Client: The surface this antibody Fv covers is an acidic patch of strands and loops, with exposed phenylalanine and glycine, on the sporulation protein Cse60 from Bacillota.

The target sequence is: MKIKIFKDFIGDGFDIVNLENEINNFIKNKKVIDIKQSVIYDNEIGQGFITMTVLYENTKKIDNDYKLL

The starting Fv is: VH: EVQLQQSGPELVKPGASVKMSCKASGYTFTDHITHWVKQKPGQGLEWIGYISARHDLIKYNEKFKGKATLTSDKSSSTAYMELSSLTSEDSAVYYCARGRTMDYWGQGTLVTVSA VL: DIVMTQSPATLSVTPGDRVSLSCRASQSISNPLHWYRQKSHESPRLLIKYATTLESGIPSRFSGSGSGSDFTLSINSVEPEDVGVYYCQNSYLQPFTFGSGTKLEIK

Predicted structure:
């Protein structure tokens, strides 16, 4: 089991499509176990901040001697 | 006094790399993002990317991925930018600027790429 | 990428004139739009933030207006010190693009 963390500011300069594309591109070859989201407001910077934690496993190779239809 | 003091001018050859600095003073470095902006002689402004030292967050304009590398050092309140594989197209003044609105700017670092 | 189109490219005026500088975004950006002035051989300086908010220390003769895709910087009585290049900037979506600038000159 492995973890990948994605993070970005939200609000001004935030591109939800870009974050979605980053995550989707990362997980396309992975078995996703869970995804957790955290959002805070950073009072000093004056911007919301999002963290997305992806729990995953690498995809295993398919065994030649066993076929599923 | 909010100030961004940038490192001095660089004269470099094609294919080399250069690393410049932007030292923040008069404010808490981790409370603000730091942008980098390119300006070729007699031309407009081009956003390179930003770094947040608080969140270890770096964002690049796609055009500059692979060209620019942004880093920072919290203990010295300094942001850095390294430009790699330099060509004449990289000859420009490079600014650092503070915060969401770029409310304070460094004085600029001139990079001249010459054979 | 959001393209920021500024017009006119050059504006020649007499001191005391009221001027308006135009900035148009290639798509709607609500109000995260900022205006900067760059004097010759100097760094840019923030004038207006979020389309309409005057930055602290900027003279009240400067004002900003507009929303969505059409924005205007106004100087109600130009002074000789206002000479420079004026840039608008999108901070709505990355990459944070600048306009090509409007050069303000005194006749």
């Amino acid at each position: 089991m492995k973890i990948k963390i994605f993070k970005d500011f939200i609000g001004d300069g935030f591109d939800i499509v870009n974050l979605e594309n980053e995550i989707n591109n990362f997980i396309k070859n992975k078995k996703v176990i869970d995804i957790k989201q955290s959002v805070i407001y950073d009072n000093e910077i004056g911007q919301g901040f999002i963290t997305m934690t992806v729990l995953y496993e690498n995809t295993k190779k398919i065994d030649n001697d066993y076929k599923l239809l | 006094e909010v100030q961004l003091q940038q490192s001095g001018p660089e004269l470099v050859k094609p294919g080399a790399s250069v690393k410049m600095s932007c030292k923040a003073s008069g404010y808490t470095f981790t409370d603000h993002i730091t942008h980098w902006v390119k300006q070729k002689p007699g031309q407009g402004l081009e956003w390179i990317g930003y770094i947040s030292a608080r969140h270890d967050l770096i964002k690049y304009n796609e055009k500059f991925k692979g060209k620019a590398t942004l880093t920072s050092d919290k203990s010295s309140s300094t942001a850095y930018m390294e430009l790699s594989s330099l060509t004449s197209e990289d000859s420009a003044v490079y600014y650092c600027a503070r915060g969401r609105t770029m409310d304070y700017w460094g004085q600029g670092t001139l990079v001249t790429v010459s054979a | 990428d959001i393209v920021m189109t500024q017009s006119p490219a050059t504006l020649s005026v007499t001191p005391g004139d009221r001027v308006s500088l135009s900035c148009r975004a290639s798509q709607s950006i609500s109000n995260p739009l900022h205006w900067y002035r760059q004097k010759s051989h100097e760094s840019p300086r923030l004038l207006i933030k979020y389309a309409t908010t005057l930055e602290s220390g900027i003279p009240s003769r400067f004002s900003g207006s507009g929303s969505g895709s059409d924005f205007t910087l106004s100087i109600n009585s130009v002074e000789p010190e206002d000479v420079g290049v004026y840039y608008c900037q999108n901070s709505y979506l990355q990459p944070f693009t600048f306009g090509s600038g409007t050069k303000l000159e005194i006749k």

Consultant: The structures and outcomes here are all computed, with no affinity measured. H: and L: mark the antibody's heavy and light chains, each numbered sequentially, and unprefixed residues are the target's. At the start, the heavy chain surrounds Phe9 and pairs charges with Asp8, Asp12 and Asp42, while the light chain holds Gly13.

Client: H:Arg100 forms a salt bridge with Asp12 and hydrogen bonds with Gly46 and Gln47, and L:Tyr92 bonds backbone to backbone with Gly13. Can I order H:Arg100→His + L:Tyr92→Ile without losing binding?

Consultant: Yes, predicted binding improves, so this becomes the working design. H:His100 gives up those polar links and lies against Phe9 and Gln47, while L:Ile92 keeps the backbone bond. Ring packing may compensate, though either mutation could be responsible.

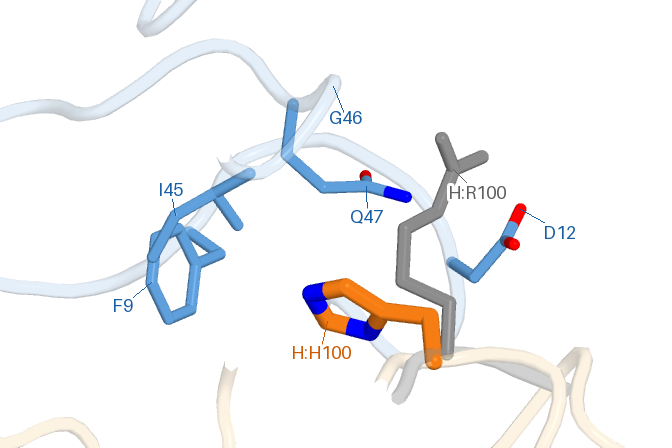
H:Arg100→His near Phe9, Asp12 and Gln47, with the old side chain gray, the new one orange and target residues blue. In every panel, a dashed line is a polar contact in that particular model; a bond that most other predictions lack is treated as absent in the text.

Client: H:Leu57 rests on Lys7, Asp8 and Phe9, and L:Leu93 grazes Gly13 and Phe14. Does H:Leu57→Gly + L:Leu93→Val improve recognition?

Consultant: No, predicted recognition worsens sharply, and no reliable complex emerges. Glycine plausibly strips away one wall around Phe9 and loosens the antibody loop.

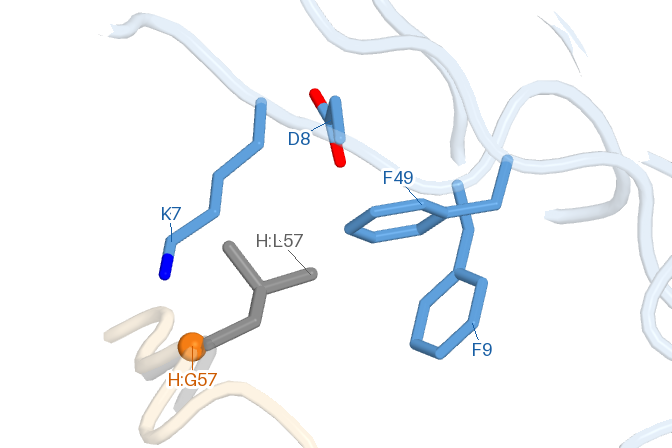
H:Leu57→Gly laid onto the earlier design's pose, beside Lys7, Asp8 and Phe9.

Client: H:Tyr50 contacts Phe9, and H:Arg54 pairs with Asp42 and touches Glu44. True or false: H:Tyr50→Leu + H:Arg54→Ser weakens binding.

Consultant: True, it is predicted to be weaker. H:Leu50 still reaches Phe9, but H:Ser52, H:His55 and H:His100 lose it, and H:Ser54 only brushes Asp42. The missing salt bridge and looser packing probably both matter.

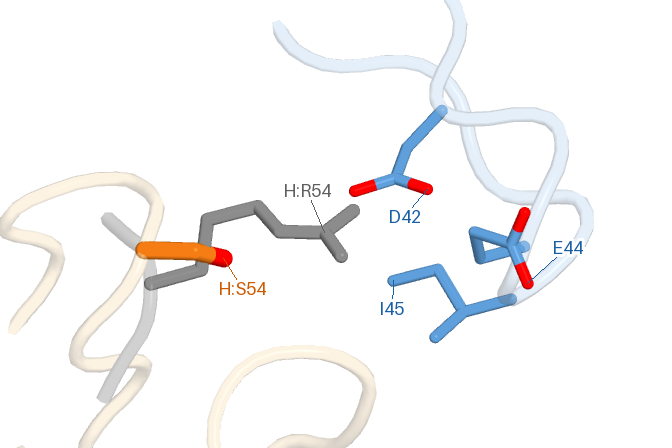
H:Arg54→Ser with Asp42, Glu44 and Ile45.

Client: H:His55 touches Phe9 and Phe49 and hydrogen-bonds to Asp42 and, through the backbone, Lys7. L:Gln94 bonds to the Gly13 backbone. Is H:His55→Trp + L:Gln94→Glu an improvement on the working design?

Consultant: No, it is a large predicted step backward, with no dependable binding mode. Tryptophan may overfill the histidine's niche, and glutamate brings negative charge toward an acidic surface.

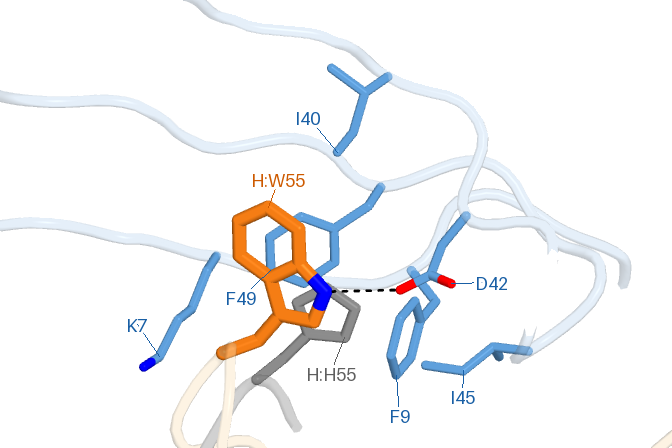
H:His55→Trp among Lys7, Phe9, Asp42 and Phe49.

Client: H:Ser52 contacts Phe9, H:Asp56 and L:Ser91 make backbone bonds to Lys7 and Gly13 respectively, and L:Leu93 skims Gly13 and Phe14. Does H:Ser52→Trp + H:Asp56→Gly + L:Ser91→Thr + L:Leu93→Ile gain or lose affinity?

Consultant: It loses a great deal of predicted affinity, and its placement is uncertain. Tryptophan crowding Phe9 is one suspect among the four mutations.

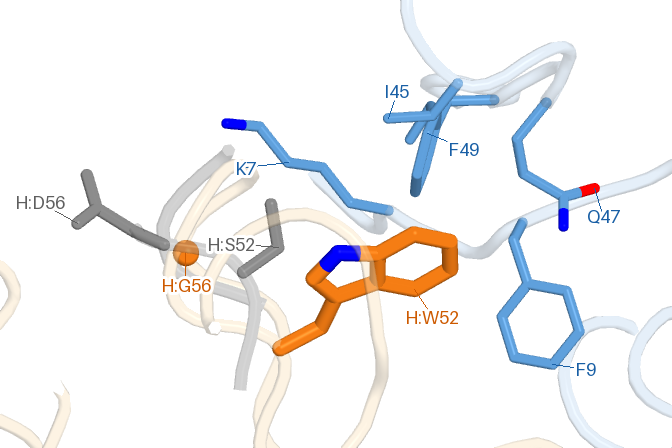
H:Ser52→Trp + H:Asp56→Gly near Lys7, Phe9 and Phe49.

Client: H:Ile33 and H:Leu57 flank Phe9, H:Arg54 pairs with Asp42, and L:Gln94 bonds to Gly13. Can I safely order H:Ile33→Phe + H:Arg54→Lys + H:Leu57→Met + L:Gln94→Glu?

Consultant: No, binding is expected to drop steeply, and the Fv finds no convincing position. Even with the charge at H:54 preserved, reshaping both flanks of Phe9 and adding an acid may be too disruptive.

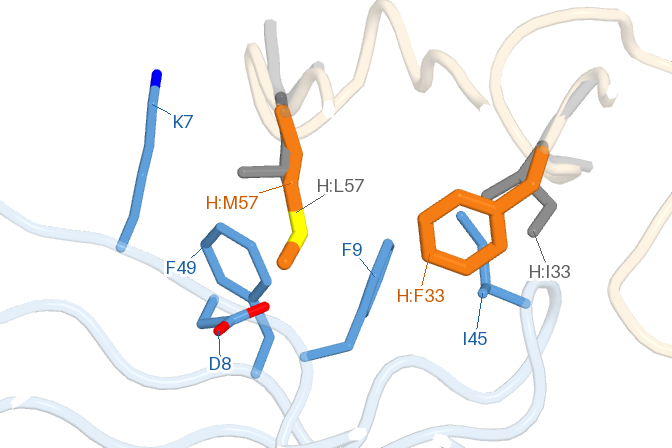
H:Leu57→Met + H:Ile33→Phe laid onto the earlier design's pose, around Asp8, Phe9 and Phe49.

Client: H:Asp31 sits against the like-charged Glu44 and bonds to the Ile45 backbone, while H:Lys59 pairs with Asp8. Does H:Asp31→Asn + H:Lys59→Phe improve recognition?

Consultant: No, modelled recognition is far worse, without a trustworthy complex. Asparagine should ease the repulsion, so losing the lysine beside Asp8 seems the likelier cause.

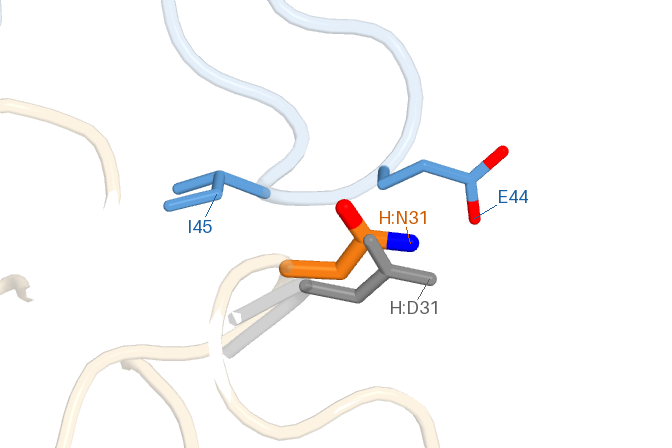
H:Asp31→Asn laid onto the earlier design's pose, beside Glu44 and Ile45.

Client: H:Asp31 and H:Arg54 both touch Glu44, and the arginine pairs with Asp42. True or false: H:Asp31→Leu + H:Arg54→His makes a weaker binder.

Consultant: True, it is predicted to be much weaker, with no settled arrangement. Histidine is shorter than arginine and mostly neutral, so it probably cannot replace that salt bridge.

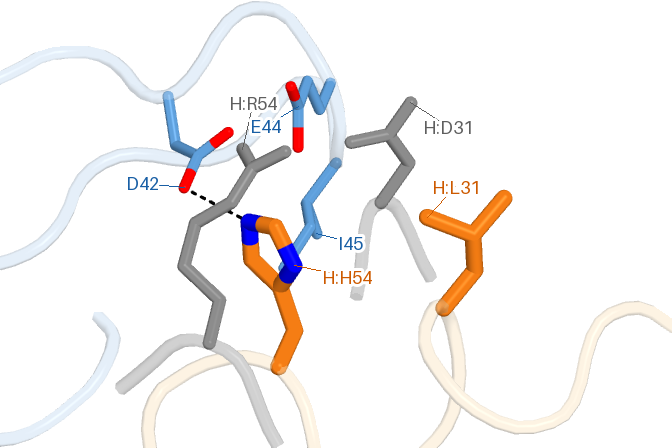
H:Arg54→His + H:Asp31→Leu with Asp42, Glu44 and Ile45.

Client: H:His32 grazes Ile45, L:Tyr50 hydrogen-bonds to Asp12, L:Ser91 bonds to Gly13, and L:Leu93 skims Gly13 and Phe14. Does H:His32→Asp + L:Tyr50→Arg + L:Ser91→Tyr + L:Leu93→Asn improve on the working design?

Consultant: No, it is a predicted step backward. L:Arg50 gains a salt bridge to Asp12, L:Tyr91 covers Asp12 and Gly13, and L:Asn93 reaches Asp15. However, H:Asp32 makes no lasting contact, H:His100 loses Gln47, and L:Ile92 loses its Gly13 bond. The additions may displace contacts that matter more.

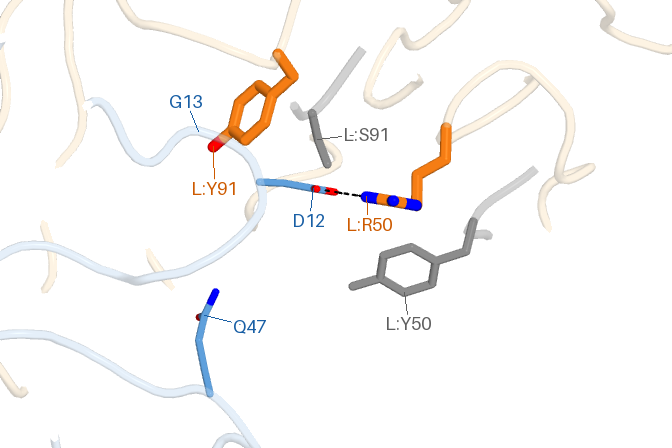
L:Ser91→Tyr + L:Tyr50→Arg near Asp12, Gly13 and Gln47.

Client: H:His100 lies against Phe9 and Gln47, and L:Gln94 bonds to the Gly13 backbone. Does H:His100→Arg + L:Gln94→Lys gain or lose affinity?

Consultant: It gains substantially in predicted affinity and becomes the working design. H:Arg100 recovers its links to Asp12 and Gly46, although L:Tyr50 lets go of Asp12. L:Lys94 keeps the Gly13 bond and takes over the Asp8 salt bridge from H:Lys59, which now bonds to the Lys7 backbone. Since the starting Fv already has this arginine, the lysine is a likely contributor, though it is never tested alone.

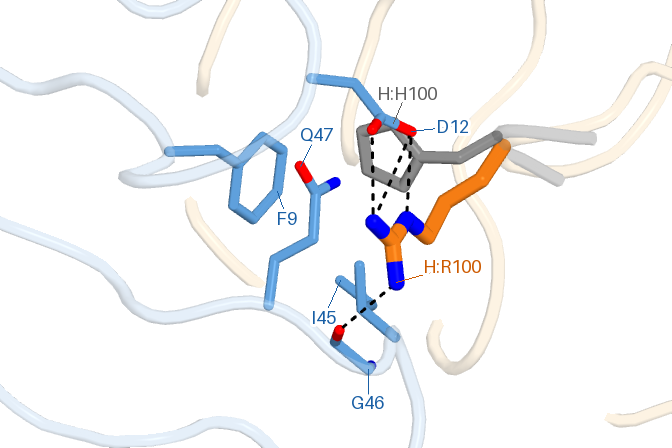
H:His100→Arg with Phe9, Asp12, Gly46 and Gln47.

Client: H:Ile33 and H:Tyr50 both press against Phe9. Can I order H:Ile33→Phe + H:Tyr50→Asp and keep binding?

Consultant: No, predicted binding falls heavily, and no credible complex forms. Added bulk on one side and a charge on the other probably spoil the hydrophobic pocket for Phe9.

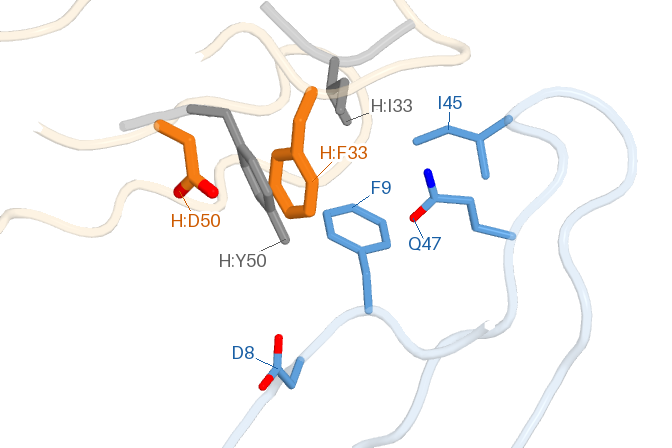
H:Ile33→Phe + H:Tyr50→Asp near Asp8 and Phe9.

Client: L:Tyr50 now only brushes Asp12, while L:Phe96 lies against Asp12 and Gly13. Does L:Tyr50→Arg + L:Phe96→Asn improve recognition?

Consultant: No, predicted recognition is much poorer, and the docking is unreliable. Glycine lets a flat ring approach the backbone closely, a fit that small, polar asparagine presumably cannot reproduce.

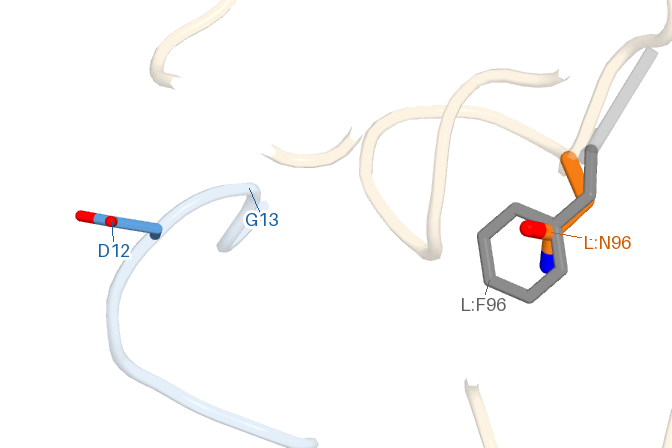
L:Phe96→Asn beside Asp12 and Gly13.

Client: H:His32 grazes Ile45, H:Arg100 engages Asp12, Gly46 and Gln47, L:Pro32 grazes Asp12, and L:Ile92 bonds to Gly13. True or false: H:His32→Tyr + H:Arg100→Phe + L:Pro32→Lys + L:Ile92→Tyr weakens binding.

Consultant: False, it is predicted to bind more strongly and becomes the working design. H:Phe100 nestles among Phe9, Asp12, Ile45 and Gln47. L:Lys32 supplies the Asp12 salt bridge, and L:Tyr50 regains its hydrogen bond there. H:Tyr32 and L:Tyr92 make the same contacts as their predecessors. Moving the charge to the light chain may free H:100 for packing, though the four mutations share the credit.

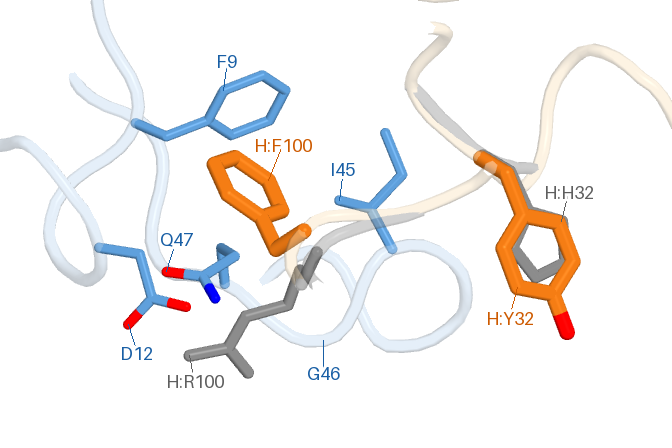
H:Arg100→Phe + H:His32→Tyr near Phe9, Asp12, Ile45 and Gln47.

Client: H:Tyr50 and H:His55 contact Phe9, the histidine also holds Lys7, Asp42 and Phe49, and L:Ser91 and L:Tyr92 bond to Gly13. Is H:Tyr50→Met + H:His55→Ser + L:Ser91→Tyr + L:Tyr92→Phe an improvement?

Consultant: No, it is a major predicted setback, with no well-defined complex. Removing two rings around Phe9 could explain it, as could bulk at L:91.

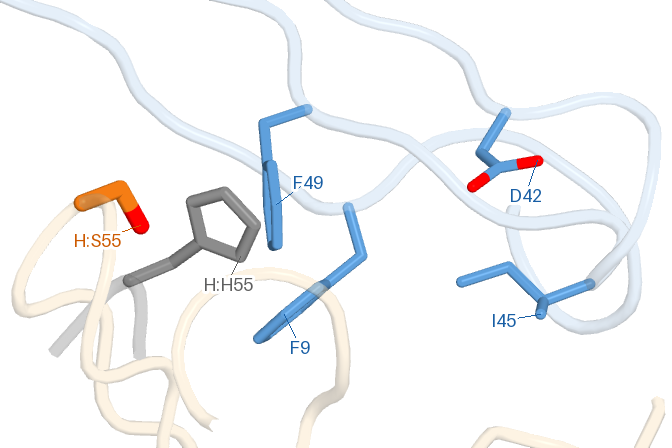
H:His55→Ser with Phe9, Asp42 and Phe49.

Client: H:Asp31 touches Glu44, H:His55 spans Phe9, Phe49 and Asp42, and H:Asp56 and L:Ser91 make backbone bonds to Lys7 and Gly13 respectively. Does H:Asp31→Ser + H:His55→Arg + H:Asp56→Thr + L:Ser91→Gln gain or lose affinity?

Consultant: It loses considerable predicted affinity. H:Ser31 bonds to Glu44 and H:Arg55 pairs with Asp42, but H:Thr56 and L:Gln91 lose their backbone bonds. H:Tyr50 shifts from Phe9 to Asp8 and Phe14, and L:Lys32 loses its salt bridge. The new polar links apparently cannot offset this rearrangement.

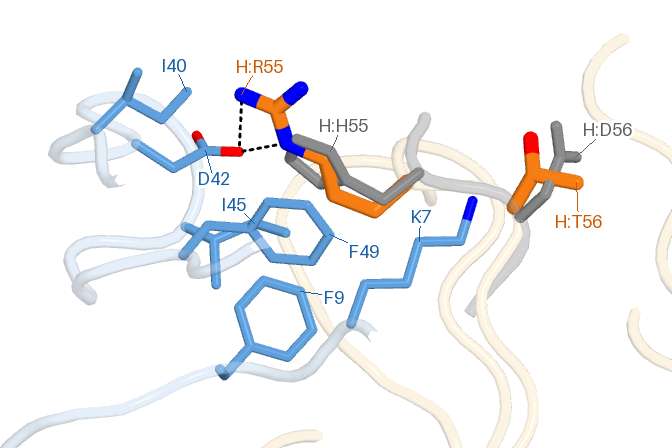
H:His55→Arg + H:Asp56→Thr near Lys7, Phe9, Asp42 and Phe49.

Client: H:Asp31 touches Glu44, H:Tyr32 grazes Ile45, H:Ile33 contacts Phe9, and L:Phe96 covers Asp12 and Gly13. Can I order H:Asp31→Glu + H:Tyr32→Leu + H:Ile33→Phe + L:Phe96→Trp without losing binding?

Consultant: No, binding is expected to drop sharply, with no secure placement. Larger side chains may crowd Phe9 and Gly13, and glutamate could push its charge closer to Glu44.

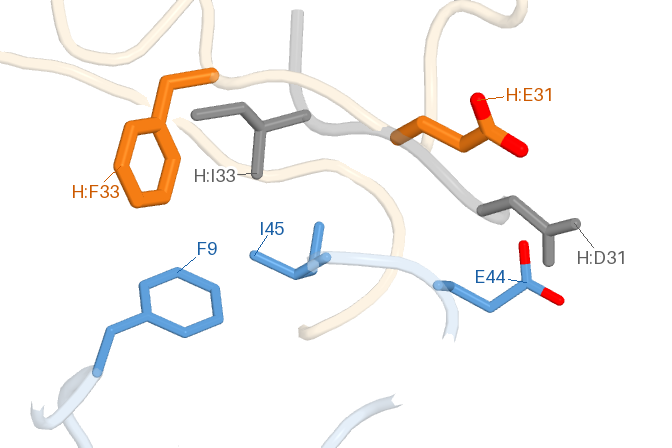
H:Asp31→Glu + H:Ile33→Phe with Phe9, Glu44 and Ile45.

Client: H:Arg54 now pairs with both Asp42 and Glu44, and L:Ser91 bonds to Gly13. Does H:Arg54→Gln + L:Ser91→Arg improve recognition?

Consultant: No, predicted recognition worsens greatly. L:Arg91 keeps the backbone bond and pairs with Asp12, but H:Gln54 merely brushes Asp42 and Ile45, and L:Lys32 packs less against Asp12. A second positive partner for Asp12 seems a poor exchange for two salt bridges.

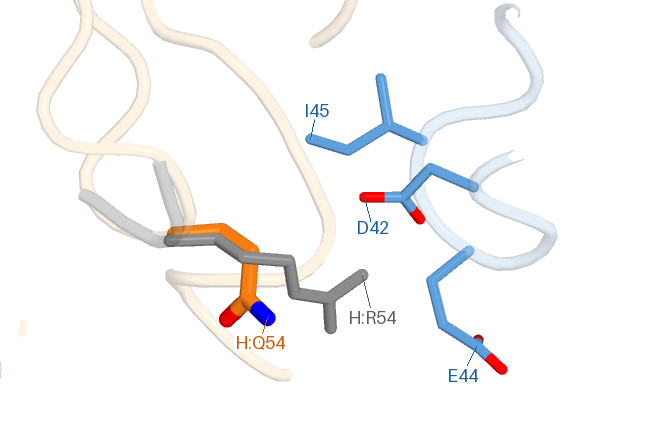
H:Arg54→Gln beside Asp42, Glu44 and Ile45.

Client: Which design comes out best, and what does this target want?

Consultant: The best is the working design carrying H:His32→Tyr + H:Arg100→Phe + L:Pro32→Lys + L:Gln94→Lys relative to the start. Its predicted binding is far better, and its interface is modelled with confidence.

Its sequence is: VH: EVQLQQSGPELVKPGASVKMSCKASGYTFTDYITHWVKQKPGQGLEWIGYISARHDLIKYNEKFKGKATLTSDKSSSTAYMELSSLTSEDSAVYYCARGFTMDYWGQGTLVTVSA VL: DIVMTQSPATLSVTPGDRVSLSCRASQSISNKLHWYRQKSHESPRLLIKYATTLESGIPSRFSGSGSGSDFTLSINSVEPEDVGVYYCQNSYLKPFTFGSGTKLEIK

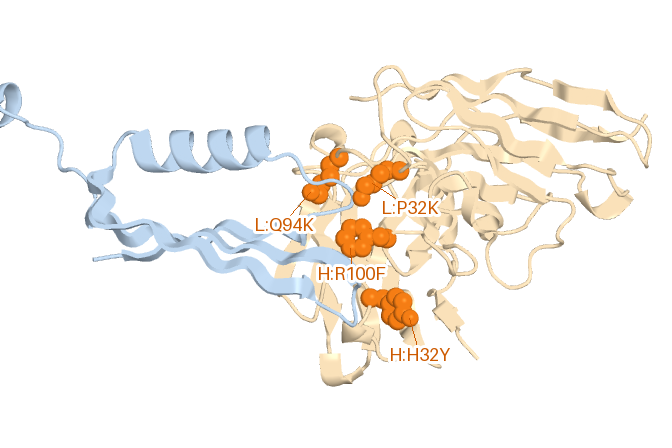
The final complex, with the target pale blue, the binder pale orange and side chains that differ from the start as orange spheres.

The predictions favor a snug pocket for Phe9, built from H:Ile33, H:Tyr50, a small H:Ser52, H:His55, H:Leu57 and H:Phe100. Around it they favor positive charges matched to particular acids: H:Arg54 for Asp42 and Glu44, L:Lys32 for Asp12, and L:Lys94 for Asp8, with H:Lys59 alongside. Gly13 suits the ring of L:Phe96 and backbone bonds from L:Ser91 and L:92, where either tyrosine or isoleucine serves.

Because the mutations come in groups, the cautions are inferences. The predictions argue against enlarging or hollowing out the Phe9 pocket, replacing H:Arg54 or H:His55, enlarging L:Ser91, and putting acids at H:50 or L:94. They favor a new salt bridge only when the surrounding packing and backbone bonds survive.